A binder at this site has to cover the end of a helix and the strands beside it, where aliphatic side chains and glycine-exposed backbone lie next to arginines. The target is the UPF0102 protein Greene101449_662 from Candidatus Peregrinibacteria, possibly a single domain of it, and the binder is an antibody Fv. All structures and effects described here are computational predictions, not measurements.

Target sequence: MADHLITGRNGEDVAMRYLLTSGYGLLGRNVRIARDELDLIVYDPVDGVIVFVEVKSRTINDPDFTPLLNFTDDKRACVARAAQRWIADQEKEWGWRIDLVLVAEGKVIDHLKDVNN

Starting Fv: VH: QVQLQQSGPGLVKPSQTLSLTCGISGDSITSSSASWNWLRQSPSRGLEWLGRTYYRSRWNNDYAVSMKSRITINPDTSRNQFSLQLNSVTPEDTAVYYCARSGSEGDEDRGGVFDVWGRGTLVTVSS VL: QSVLTQPPSASGTPGQRVTISCSGSSSKFENVLINWYQQVPGKPPKLLIYYDDYRLSGVSDRFSGSKSGTSASLAISGLQSEDEADYYCEAYDALKLSYVFGGGTKLTVL

Here is the predicted structure of the unmutated complex.
């Protein structure tokens, strides 16, 4: 057991560290496009795509909801619109997807890939 | 606890191949939270990343653009080690070469940073 | 050619606070995570600070990192003689799958 834990900032910091440890590379954090905000933008070098990551933090004892229930159709549309605008601003047209990362108690407890279907 | 042990010759003639090996103890070369890197350092160019190998579903290699025509990094899972081969060396390749782990330890997620380094191997390219 | 620029040298006296800067050429520097390494002569680099301001477990709290929209800084408070070393900032370019180091700053403790 480590003597000290690195202090975390918030759920987005936890998700970012998880993604970097998993082999993704960071491209952006809290990126604003018009009125929309993209929580994390990362590159998946294994799949060769840009991944827009929505981060959801919850308490240990939130029994009423699943991660997907909190990722509404309206939120999906906002994230997808912002993602498309971000992609359009790049030097080439990258493939991309939207992932959801759930954080509780300072740890990533779930990573749902390609949730923008 | 994770330690890296470098080995390989310190003198290489121009046009030959520089070959180094890095042994891993305290971690597995197939760790899903680590990548295995080669770097070098010289007075004229400072600290340079050369490339890496890592296992994510399959073996993956990434090489610095400046090196990609000459470099090969190979994992050896049976020996828990990885190698560097740099072809067609010139005196400009004279440097201290390091292997380094990038990855997490325990609950400290810190992928993408070089948290464990070998001791370094001075390689001189001279005729 | 480095995209991360550091002053070549810095100095201070024991007990003083010193800072070492690291700046990038990109207008999107705020999206770049900066890591800091210490290198004592004759030794390999040692990670101190990662992801701008996270201190590695076991590193003295005299070391801290910060980043603004234009540059990153490593601060060393209560300067001690053993802090005399070279310091490097580093960043990862995810789309090029490449790591970039600054040129390093030689810190002298007077």

Numbering is sequential along each chain. H: and L: mark the binder's heavy and light chains, and unprefixed residues belong to the target. Initially, the light chain spans the helix (M16, R17, L20) and strands (G25 to R29, Y43), while heavy-chain loops hydrogen-bond to R17, T21 and S22.

Round 1 is L:N31->D in CDR-L1, and predicted engagement of the target intensifies. The asparagine lies against L27 and G28, the aspartate against G28 alone, so packing does not explain the gain. A negative charge may suit neighbouring R29, although no salt bridge forms between them. The variant becomes the parent sequence.

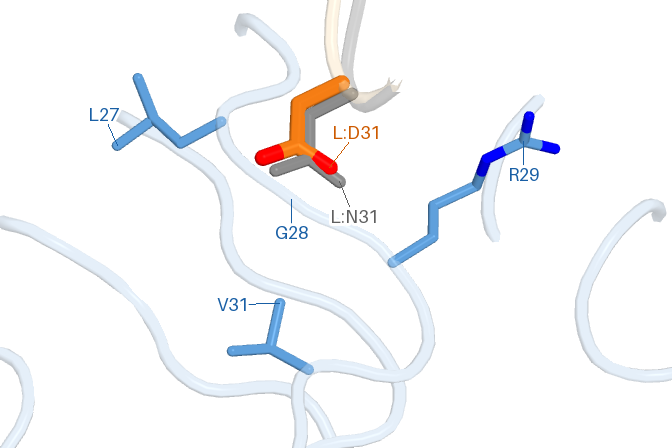
L:N31->D near L27, G28, R29 and V31, with the old side chain gray, the new one orange and target residues blue. Dashes in these pictures mark polar contacts in a single prediction; the text counts only contacts that most of the models share.

In round 2, L:Y51->D in CDR-L2 leaves the modelled hold on the target far looser. The tyrosine rests on R17 and L20, whereas the variant cannot be placed reliably. Aspartate could complement arginine, but probably cannot replace the ring's broad nonpolar surface.

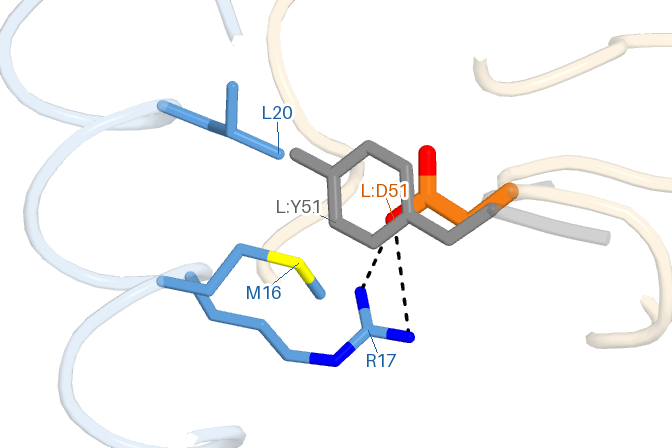
L:Y51->D beside M16, R17 and L20.

Round 3 tests H:Y54->S in CDR-H2, and computed binding is diminished. The tyrosine only grazes P45 and V46, and serine makes no lasting contact. The ring may shield this nonpolar loop or support its own CDR.

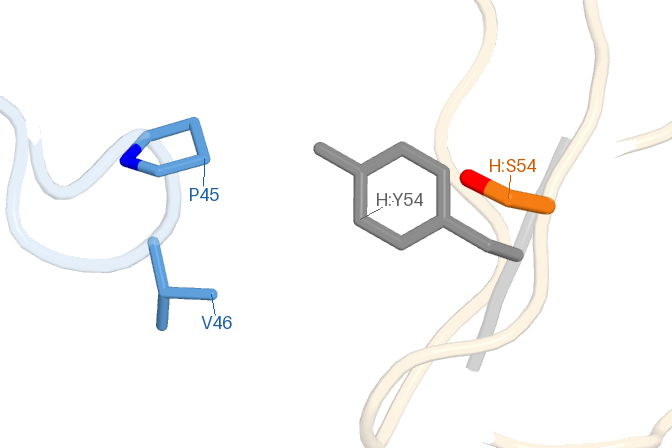
H:Y54->S near P45 and V46.

In round 4, the expected affinity of the CDR-L3 variant L:L95->I decreases sharply. Leucine nestles among L27, Y43 and W94, but isoleucine yields no trustworthy complex. The two are isomers, so branching next to the backbone is the likely problem.

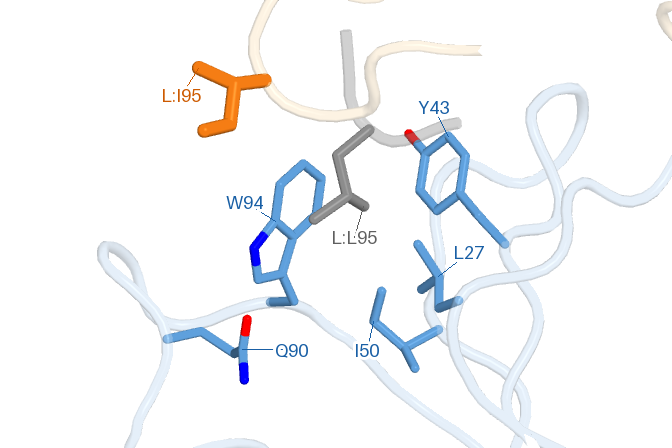
L:L95->I laid onto the earlier pose, among L27, Y43, I50 and W94.

Following L:D31->Y in round 5, the binder is predicted to bind more weakly. Tyrosine keeps the G28 contact and also reaches V31. That extra surface apparently does not repay the loss of a small, charged group near R29.

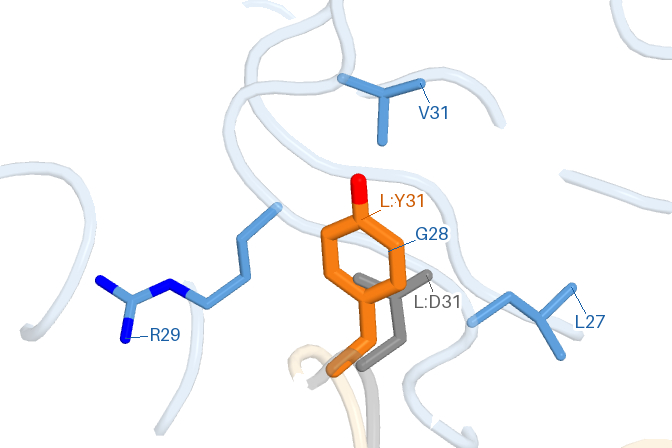
L:D31->Y near L27, G28, R29 and V31.

Round 6 brings L:A94->H in CDR-L3, and modelled affinity falls steeply relative to the parent sequence. Alanine sits against G25, while the histidine variant has no dependable placement. Glycine lets a partner approach the strand closely, probably leaving no room for a ring here.

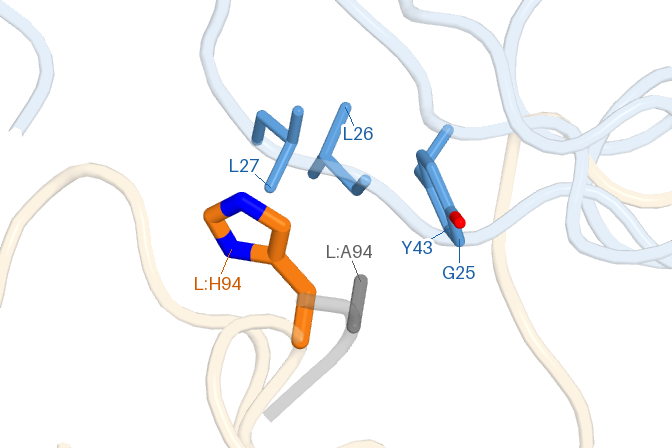
L:A94->H laid onto the earlier pose, beside G25, L26, L27 and Y43.

In round 7, with L:Y92->L in CDR-L3, predicted engagement persists about unchanged. Both residues cover G25, so aromaticity seems dispensable. Elsewhere, H:R52 gains a hydrogen bond to the G23 backbone and L:Y54 one to R17, H:D62 meets P45, and H:S104 loses its bond to T21. The parent sequence keeps tyrosine.

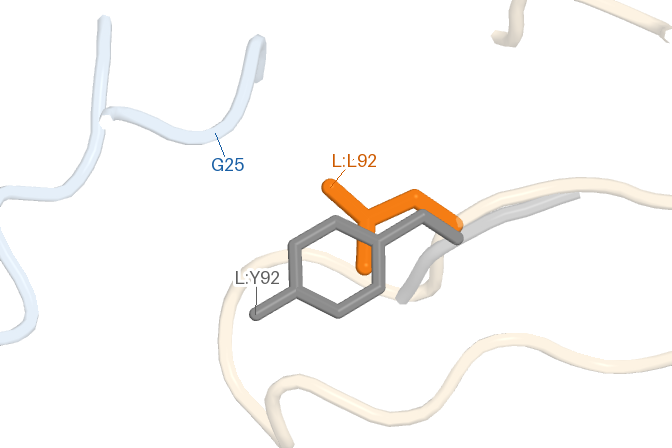
L:Y92->L beside G25.

In round 8, L:Y54->E in CDR-L2 leaves the computed hold tighter. Tyrosine hydrogen-bonds to D13 and leans on R17, whereas glutamate forms a salt bridge with R17. L:A94 also picks up contact with L27. Pairing the arginine's charge plausibly outweighs the lost hydrogen bond, and this mutation joins L:N31->D in the parent sequence.

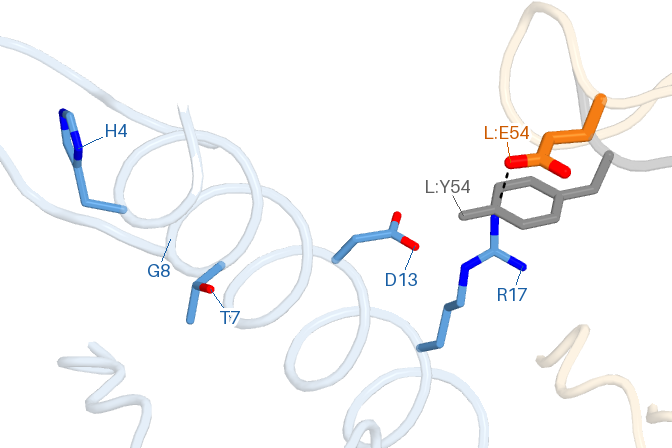
L:Y54->E with D13, R17 and nearby H4, T7 and G8.

Round 9 tests L:L95->V, and predicted binding is greatly diminished. Leucine's fit against L27, Y43 and W94 again gives way to an uncertain complex. Valine is shorter and shares isoleucine's β-branch, which suggests that shape matters here as well as hydrophobicity.

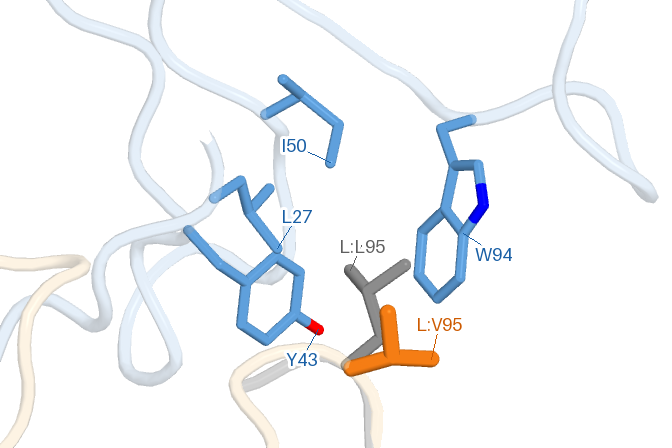
L:L95->V laid onto the earlier pose, among L27, Y43, I50 and W94.

In round 10, the expected affinity of the L:D31->L variant decreases markedly. Aspartate touches G28, but the leucine variant settles into no reliable arrangement. Asparagine, tyrosine and leucine all trail aspartate, consistent with a preference for negative charge, and the only wholly nonpolar option fares particularly badly.

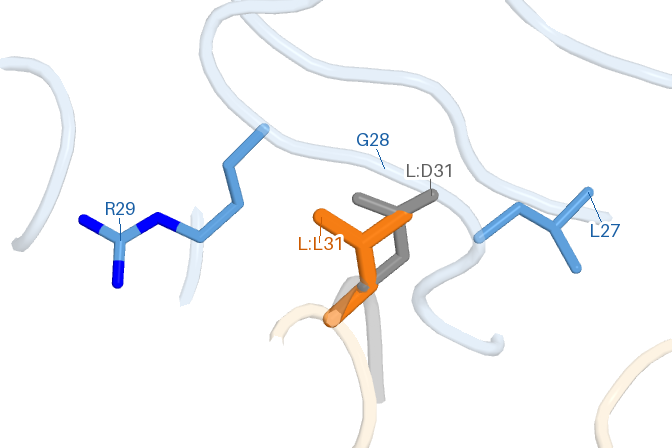
L:D31->L near L27, G28 and R29.

Following L:L33->V in CDR-L1 in round 11, modelled binding is much weaker. Leucine bridges M16 on the helix and L26 on the strand, whereas valine reaches only M16. A new backbone hydrogen bond from L:V32 to R29 does not compensate, suggesting that leucine's reach matters.

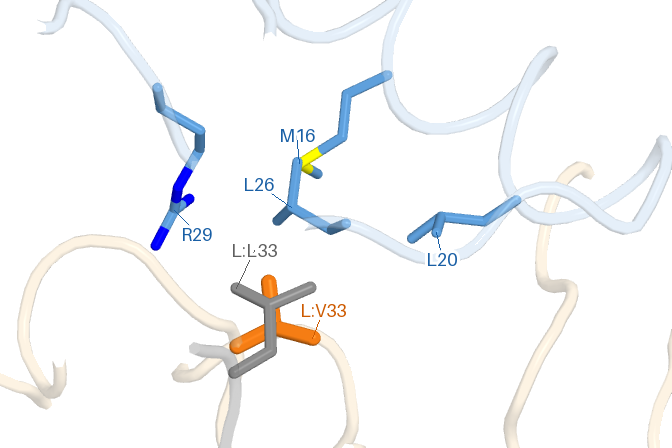
L:L33->V among M16, L20, L26 and R29.

For L:Y92->P in round 12, predicted affinity falls far below that of the parent sequence. Tyrosine covers G25, but the proline variant's position on the target is unresolved. Since leucine is tolerated, the likelier cause is proline's constrained backbone and missing amide hydrogen, which could distort CDR-L3.

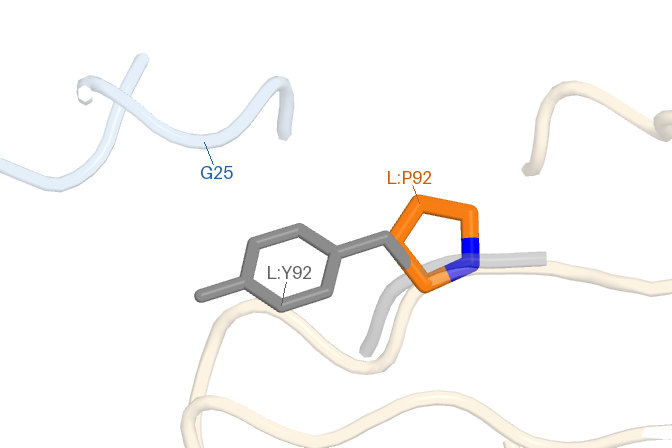
L:Y92->P laid onto the earlier pose, beside G25.

In round 13, with H:R110->K in CDR-H3, computed engagement stays much the same. Either residue merely brushes T21, and the positive charge is conserved. H:R56 gains contact with V46, while L:D52 loses its salt bridge to R29. The parent sequence retains arginine.

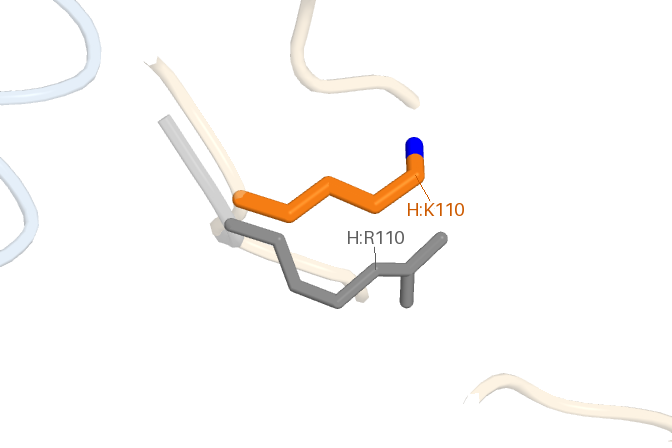
H:R110->K, with no target residue close enough to be drawn.

In round 14, H:S32->L in CDR-H1 leaves the predicted hold much looser. Serine and leucine both only skim T21, and H:R56 again gains V46. These contacts do not explain the loss.

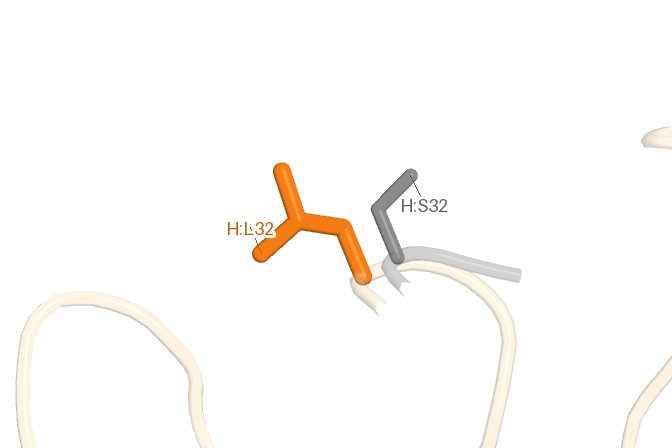
H:S32->L, with no target residue near enough to appear.

Round 15 tests H:G112->H in CDR-H3, and modelled binding is enhanced. Glycine has no persistent contact, whereas histidine lies against L20 and hydrogen-bonds to the Y24 backbone. Its ring probably fills unused space while supplying a polar partner. Meanwhile H:R56 meets V46, H:R58 bonds to the V46 backbone, and the salt bridge between L:D52 and R29 is lost. The mutation is kept.

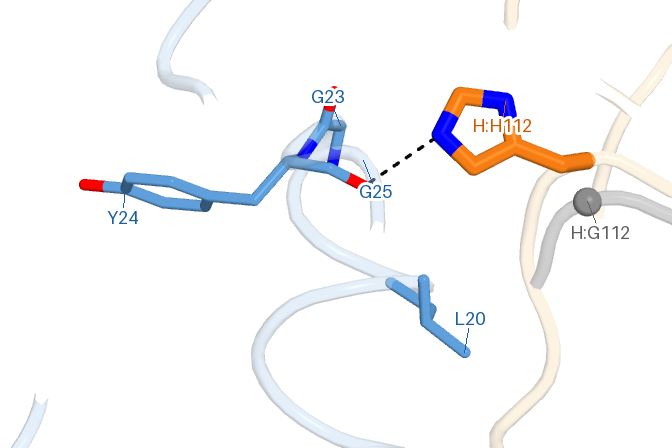
H:G112->H beside L20, G23, Y24 and G25.

The best design overall is L:N31->D/L:Y54->E/H:G112->H, with a confidently modelled interface and predicted binding far above that of the starting Fv. In this complex, L:E54 forms salt bridges with both R9 and R17, and L:D31 touches L27 as well as G28.

Final Fv: VH: QVQLQQSGPGLVKPSQTLSLTCGISGDSITSSSASWNWLRQSPSRGLEWLGRTYYRSRWNNDYAVSMKSRITINPDTSRNQFSLQLNSVTPEDTAVYYCARSGSEGDEDRGHVFDVWGRGTLVTVSS VL: QSVLTQPPSASGTPGQRVTISCSGSSSKFEDVLINWYQQVPGKPPKLLIYYDDERLSGVSDRFSGSKSGTSASLAISGLQSEDEADYYCEAYDALKLSYVFGGGTKLTVL

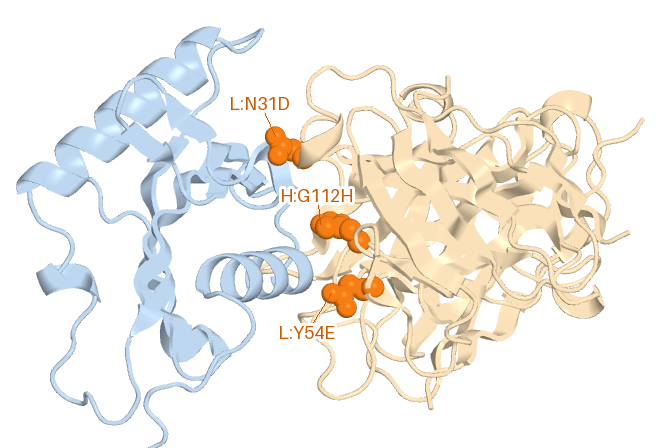
The whole final complex, with the target pale blue, the binder pale orange and side chains that differ from the start as orange spheres.

For this target, the predictions favor a closely fitted nonpolar centre with acidic residues at its edges. The centre needs leucine at L:95 against L27, Y43 and W94, leucine at L:33 across M16 and L26, and tyrosine at L:51 over R17 and L20. Beside G25, small alanine suits L:94, while L:92 accepts tyrosine or leucine. At the edges, the models prefer glutamate at L:54 for R17 and aspartate at L:31 near R29. Histidine at H:112 adds packing and a backbone hydrogen bond, and H:110 takes arginine or lysine.

The predictions argue against β-branched replacements for the central leucines, aspartate at L:51, bulk at L:94, proline at L:92, and tyrosine or leucine at L:31. They also favor keeping H:Y54 and H:S32, a reminder that residues with little direct contact can still matter.